Side-chain chemistry in a minibinder against a YlxR domain

A helical surface that mixes exposed hydrocarbon with charged groups poses a chemical problem: a binder has to cover the nonpolar parts without stranding the charges away from water or a partner. The target here, a YlxR domain-containing protein from Thermodesulfobacteriota, offered such a surface, with leucines and alanines set among lysines and acidic residues. All structures and effects described here are predictions, and no binding measurement contributed to them.

Target sequence: MVEKKRHVPQRSCIICKKKTAKHKLLRLALDERGRVVLDVKAKRPGRGAYVCPSDACVAKLLTKHGEKRLRWAFKGKAKEITPKTIDEILVILKGATREHE

Starting design: NFEKKVYKNYIKIRGYIMKGGKEIEIMILAFFDEKRGLYKVIIMFEDSDKPEIAFLTKKQLDKFIKELEKLQ

Co-folded model of the target and the binder:
């Protein structure tokens, strides 16, 4: 990718705290009922929480630690992460890994 | 100590071990990897930044889960 010296929006992963370009992270948002959903196209209005698309960060997101980080990120408004959202994240994890021996 | 939840496309197992007098959460996430034809199993300890990853057949996964259940 050619860098054009314009500001690239950056966000920190709520799990590992690494700061990187926003488009390299999974964006989580709340739906109308306060459930955590994956915002693939970054089109949902409102606050987002960002997570690395990695085995480590995704697994830790699903612990009590991750639940606490989500509650903080959404100012206490986040309810659960639905199984459908988890399915979508896992599809991305499968596509993000390179072939391993 | 381990709670297993089976969903359509993944299995989530959450539990705890005692380490230095403190409970440490363990998260196990298992799902089928069509490319490999095996189940990818991610094991994450609360106090670690690096998961353990294994690729198991269905038979191996079932055996692994049964062994975890013995720890309860």
């Amino acid at each position: 990718m050619v860098e054009k010296k314009r500001h690239v929006p950056q966000r920190s992963c709520i799990i590992c705290k690494k700061k990187t370009a926003k488009h390299k992270l999974l964006r989580l948002a709340l739906d109308e009922r306060g459930r955590v959903v994956l915002d693939v196209k970054a089109k949902r209005p409102g606050r987002g929480a960002y997570v690395c698309p990695s085995d480590a960060c995704v697994a830790k997101l699903l612990t009590k630690h991750g639940e606490k980080r989500l509650r903080w990120a959404f100012k206490g408004k986040a309810k659960e992460i639905t199984p459908k959202t988890i399915d979508e994240i896992l599809v991305i994890l499968k596509g993000a890994t390179r072939e391993h021996e | 100590n381990f709670e297993k939840k089976v969903y359509k496309n993944y299995i989530k197992i959450r539990g705890y071990i005692m380490k230095g007098g403190k409970e440490i959460e363990i998260m196990i996430l298992a799902f089928f990897d069509e490319k490999r034809g095996l189940y990818k199993v991610i094991i994450m300890f609360e106090d670690s930044d690096k998961p353990e990853i294994a690729f198991l057949t269905k038979k191996q996964l079932d055996k692994f889960i049964k062994e975890l259940e013995k720890l309860q």

The 72-residue minibinder laid its strands and loops across the target's helices, mainly the stretches from D55 to E67 and from P83 to K94. Each variant carried one mutation in the binder and was compared with the parent, meaning the best design up to that point.

1. N9R changed a loop asparagine that lay against target D87 and hydrogen-bonded to it. The variant was a poorer predicted binder. Arginine still touched D87, but the hydrogen bond was gone, no salt bridge replaced it, and binder Y10 lost contact with target P83. The short amide probably suited the spacing better than a long, positively charged side chain.

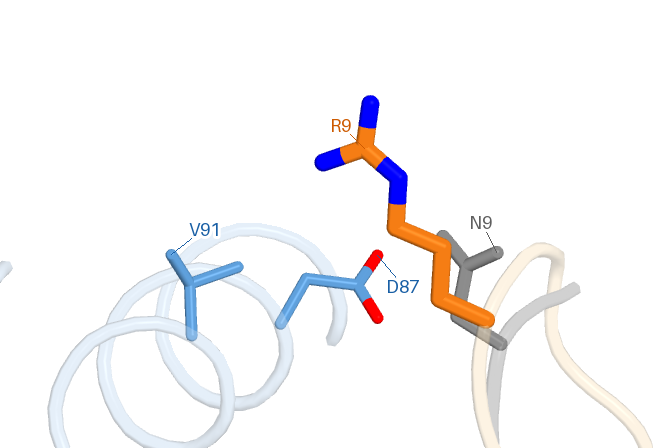
N9R beside target D87 and V91, with the old side chain in gray, the new one in orange and target residues in blue. The close-ups each come from a single predicted structure, whose polar contacts are dashed; a bond that most other predictions lack is treated as absent in the text.

2. L29F enlarged a leucine in the third strand that rested on target L62. Binding was predicted to be weaker. Phenylalanine also met L62, so the contacts did not explain the result, although a rigid ring may have been harder to accommodate.

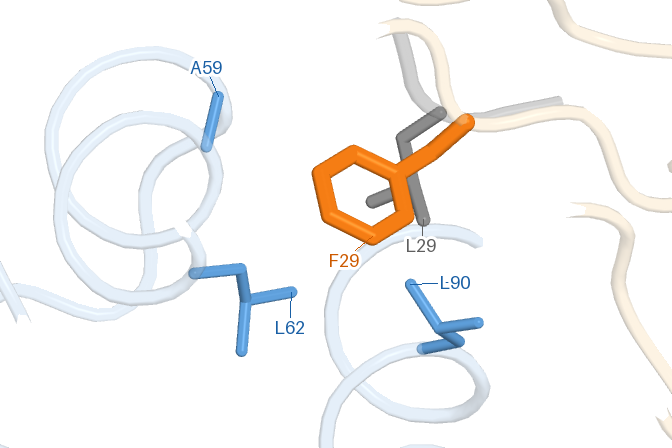
L29F with target A59, L62 and L90.

3. M27K replaced a methionine, also in the third strand, that lay over target L62 and T63. This variant was a much poorer predicted binder, and the complex could not be modelled reliably. Lysine resembles methionine in length and flexibility, so the likely cost was bringing a charge onto a largely nonpolar patch.

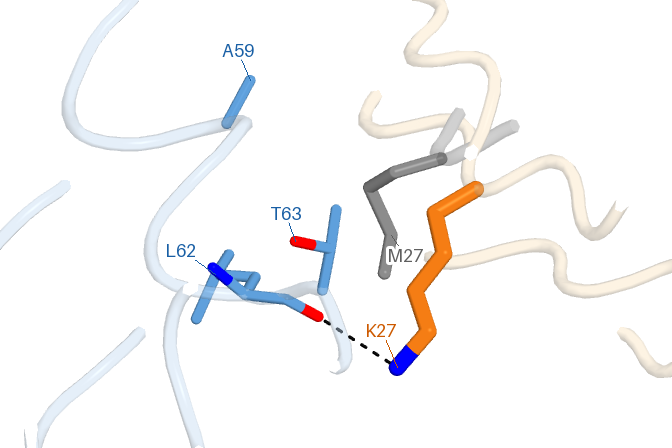
M27K with target A59, L62 and T63.

4. E25N altered a third-strand glutamate that leaned on target T63 and K64 and hydrogen-bonded to the K64 backbone. The variant was predicted to bind more weakly. Asparagine only grazed K64, and binder Y16 lost its packing and hydrogen bond to that lysine too. The shorter side chain probably could not reach the backbone.

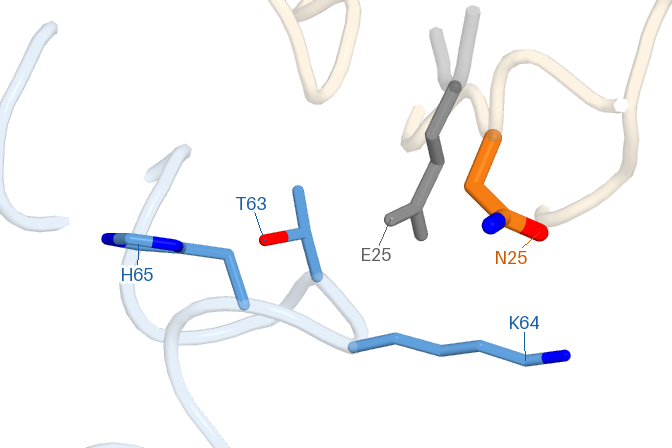
E25N with target T63, K64 and H65.

5. F31L removed the aromatic ring that sat against target L90 and K94 at the far end of the third strand. Predicted binding became much weaker. Leucine left L90 and scarcely reached K94. Binder E34 lost its salt bridge to target K94, and contact with target T63 passed from binder M27 to M44. These scattered changes suggested that the binder had settled differently.

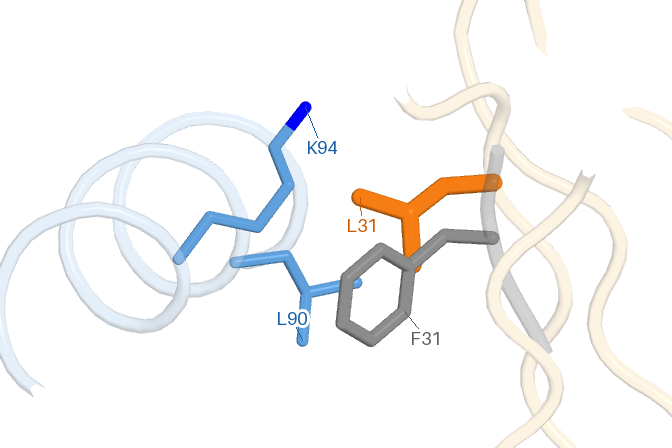
F31L with target L90 and K94.

6. I42R put arginine in place of a fourth-strand isoleucine that pressed against target D55. The result was a far poorer predicted binder, with no dependable placement on the target. Although arginine can pair with aspartate, this position may have offered too little room or water for a large charged group.

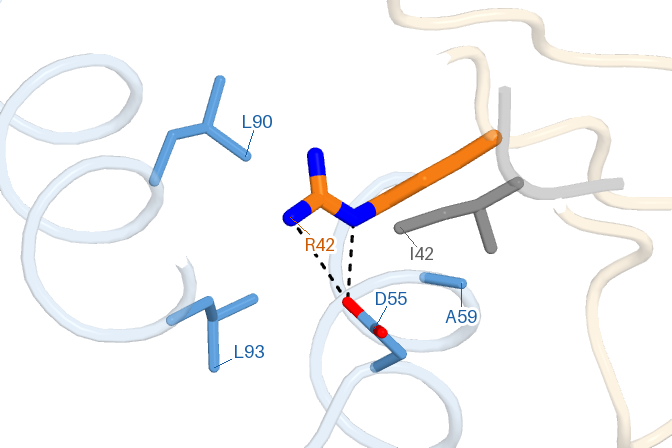
I42R with target D55, A59, L90 and L93.

7. F31N returned to the phenylalanine on target L90 and K94, this time with a small amide. Predicted binding was about the same as the parent's, which stayed in place. Asparagine kept contact with L90, while binder K12 gained a hydrogen bond to the target L62 backbone and binder M27 reached target A59. Those gains may have offset the missing ring. Neither size nor hydrophobicity alone could explain why asparagine fared better than leucine.

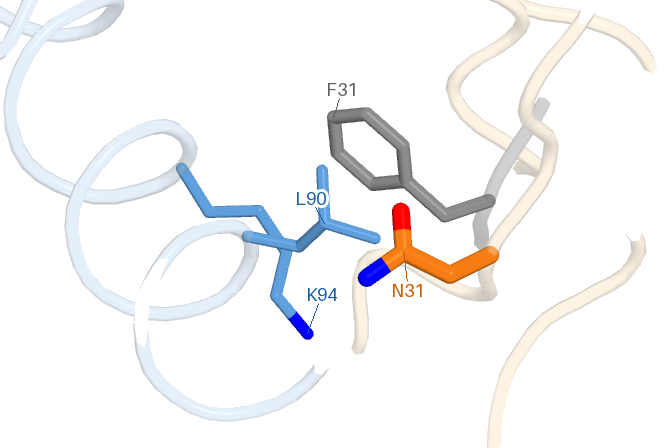
F31N with target L90 and K94.

8. E46D shortened a loop glutamate that only brushed target K60. The variant was neither a better nor a poorer predicted binder and was not kept. Aspartate made glancing contact with target K60, T63 and H65, while binder Y10 and M27 slipped off target P83 and T63, respectively. Either acid probably contributed little from this peripheral position.

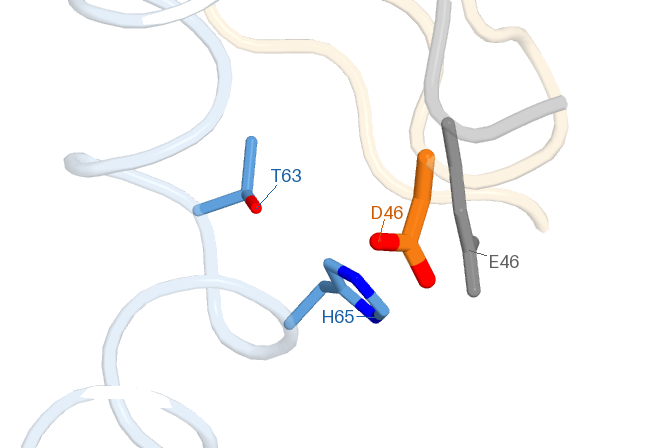
E46D with target T63 and H65.

9. M44Q exchanged a fourth-strand methionine, in contact with target A59 and K60, for a polar residue of similar length. It was a better predicted binder and became the parent. Glutamine kept those contacts and extended to target T63. Binder K12 gained a hydrogen bond to the target L62 backbone and binder M27 reached target A59, though binder R36 came near the like-charged target R98. An amide may have suited the polar surroundings of K60 and T63 while preserving the packing.

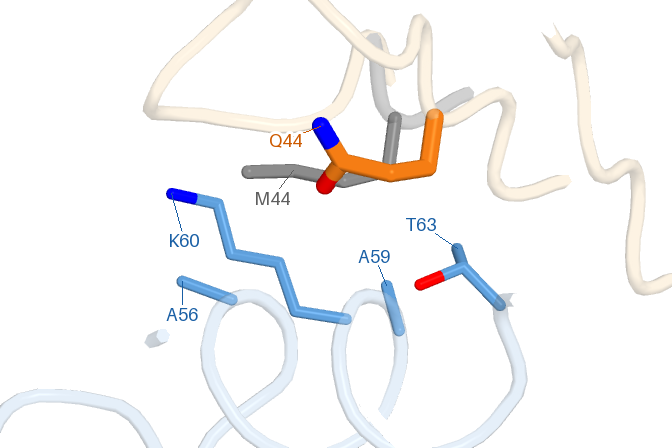
M44Q with target A56, A59, K60 and T63.

10. M27L, made with Q44 in place, changed the methionine that now covered target A59, L62 and T63. Predicted binding hardly moved, and methionine was retained. Leucine held A59 and L62 but not T63. Binder Q44 also left T63, binder K12 lost its hydrogen bond, and binder R36 moved away from target R98. Set beside M27K, this suggested that nonpolar character mattered more here than exact shape.

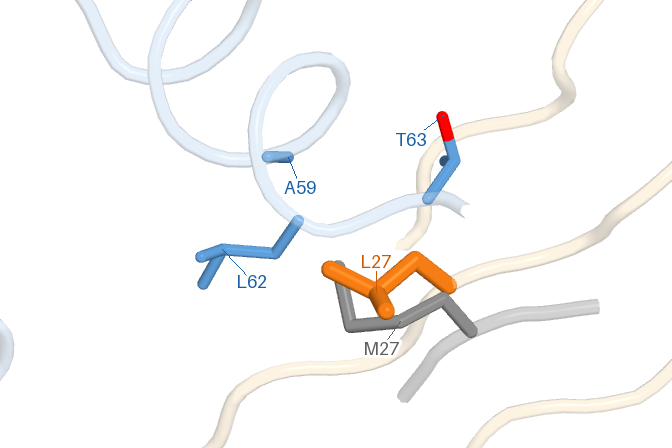
M27L with target A59, L62 and T63.

11. E34L replaced a loop glutamate that formed a salt bridge with target K94. The variant was predicted to bind far more weakly. Leucine found no lasting contact with the target, and the separation of binder R36 from target R98 did not compensate. Losing the ion pair was the likely cause, perhaps compounded by leaving a hydrophobic side chain exposed.

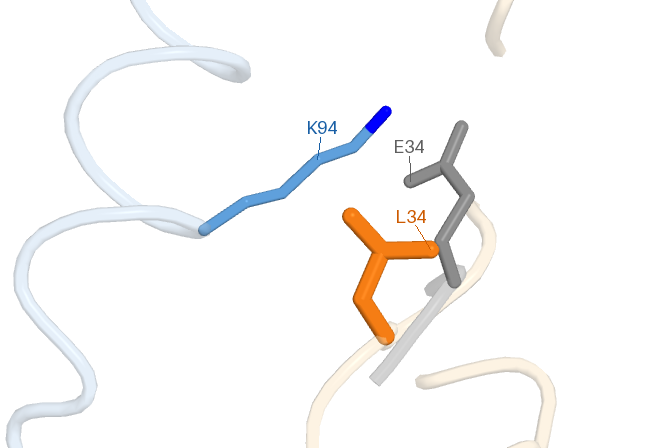
E34L with target K94.

12. E34K reversed the charge of that same partner of target K94. This made a poorer predicted binder. Lysine had no persistent target contact either, and binder R36 again drew away from target R98. Both replacements pointed to the value of the salt bridge. Lysine may have cost less than leucine because it is comfortable in water.

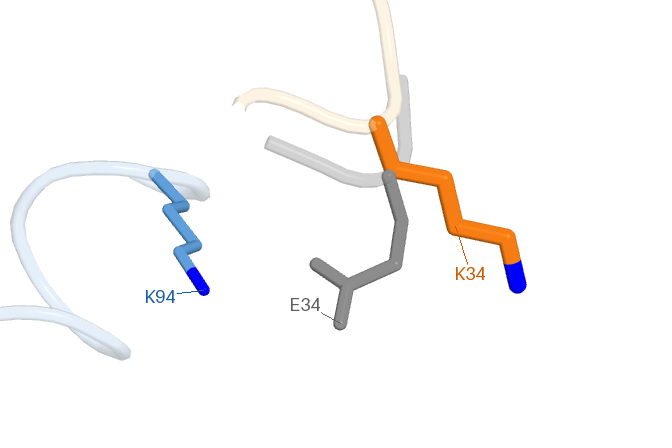
E34K with target K94.

13. K50E reversed the charge of a loop lysine that had no regular contact with the target. Predicted binding was essentially unchanged, so the parent stood. Glutamate just skimmed target A56, and binder R36 was no longer near target R98. The side chain probably remained mostly in solvent.

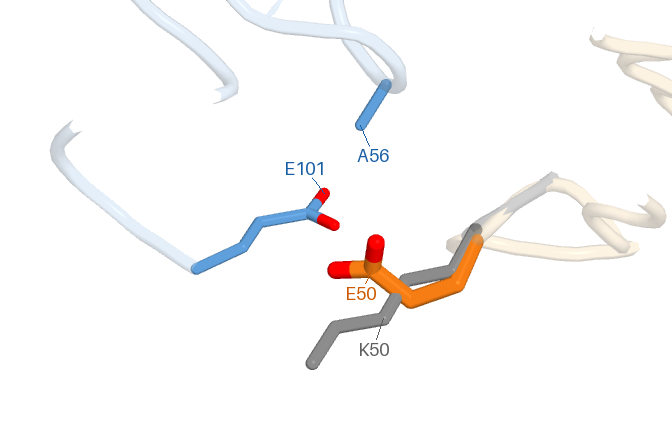
K50E with target A56 and E101.

14. K50N gave the same unengaged position a neutral amide. The variant was predicted to bind about as tightly as the parent and was set aside. Asparagine likewise grazed target A56, with binder R36 apart from target R98. Positive, negative and neutral residues had now performed alike, implying that charge mattered little here.

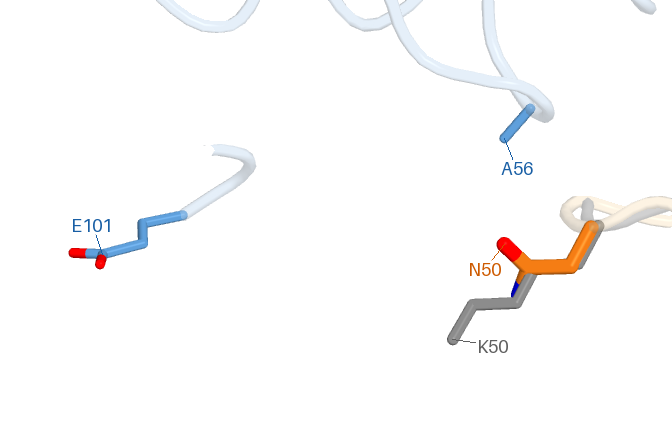
K50N with target A56 and E101.

15. K40L substituted leucine for the fourth-strand lysine that was salt-bridged to target D55. It was a much poorer predicted binder, and its position on the target was uncertain. A plausible reason was that D55, already flanked by binder I42, P51 and I53, needed a countercharge among those nonpolar neighbors.

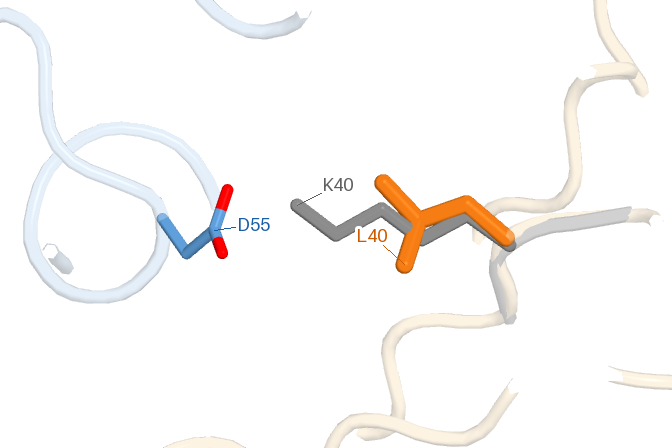
K40L with target D55, the variant laid onto the parent's pose.

16. I42L swapped the isoleucine against target D55 for its isomer. The variant was predicted to bind more tightly and became the parent, carrying Q44 with it. Leucine still rested on D55, and binder P51 regained its own contact with that aspartate. Moving the branch point away from the backbone may have allowed a closer fit. Together with I42R, this suggested a position suited to a compact nonpolar residue.

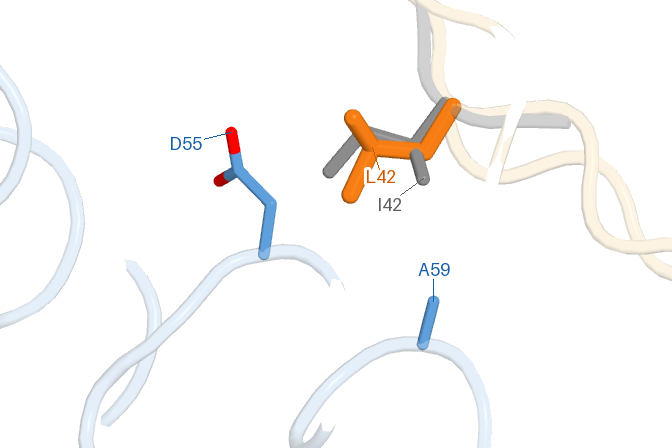
I42L with target D55 and A59.

17. S48K changed a loop serine whose backbone hydrogen-bonded to target K60. There was no appreciable change in predicted binding, and serine was kept. Lysine made the same hydrogen bond, which probably survived because it did not involve the side chain.

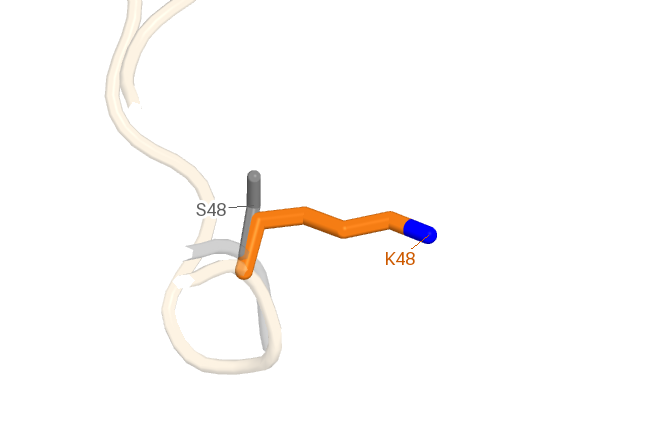
S48K, with no target residue close enough to be drawn.

18. E25D shortened the glutamate that lay along target T63 and K64 and bonded to the K64 backbone, while keeping its charge. The variant was a poorer predicted binder. Aspartate formed a salt bridge with K64 but gave up the packing and backbone bond. Binder Y16 lost its hydrogen bond to K64, binder K12 its packing on target L62, and binder D49 its salt bridge to target K60. As with E25N, lost reach was the likely problem, and a new ion pair did not repay it.

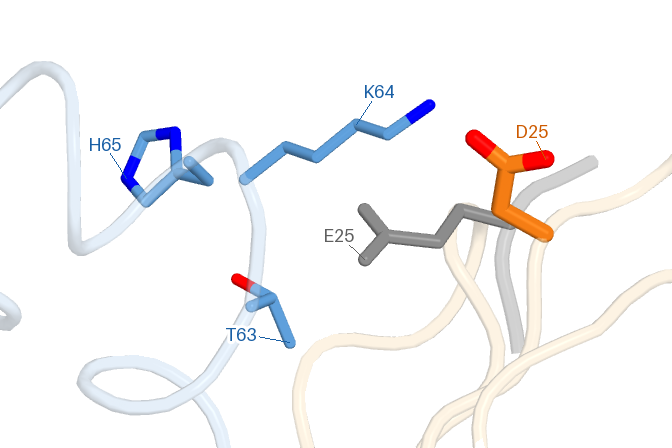
E25D with target T63, K64 and H65.

The best design overall was variant 16, which combined M44Q and I42L. It was a far better predicted binder than the starting design, and its interface was modelled with confidence.

Final design: NFEKKVYKNYIKIRGYIMKGGKEIEIMILAFFDEKRGLYKVLIQFEDSDKPEIAFLTKKQLDKFIKELEKLQ

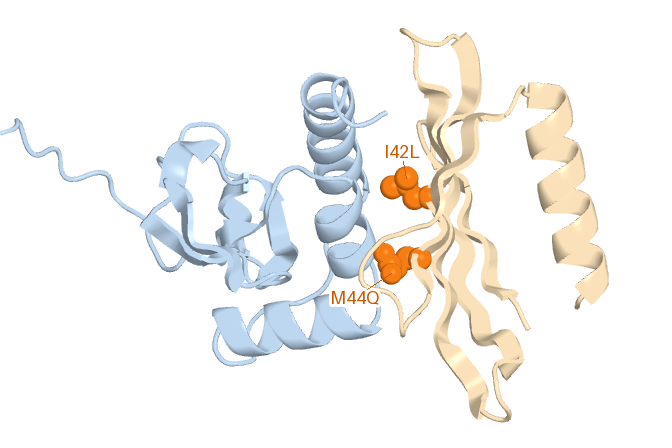
The whole final complex, with the target in pale blue, the binder in pale orange and the side chains that differ from the start as orange spheres.

Against this target, the predictions favored a nonpolar center bordered by well-placed polar groups. Over target L62, they favored methionine or leucine at binder position 27 and leucine at 29. Beside target D55, leucine did best at 42, and glutamine improved on methionine at 44, facing target A59, K60 and T63. At the edges, they favored binder K40 paired with target D55, E34 with target K94, N9 bonded to target D87, and a full-length glutamate at 25 to reach the target K64 backbone. Binder Y10, R14 and Y16 also made contacts throughout the site's margins but were never mutated, so their preferences remained unknown. Positions 46, 48 and 50 tolerated the replacements tried.

The predictions argued against lysine at 27 or arginine at 42, against removing the salt bridges at 34 and 40, and against shortening residue 25, lengthening residue 9 or enlarging residue 29. At position 31, over target L90, phenylalanine or asparagine was acceptable, whereas the seemingly conservative leucine was strongly disfavored.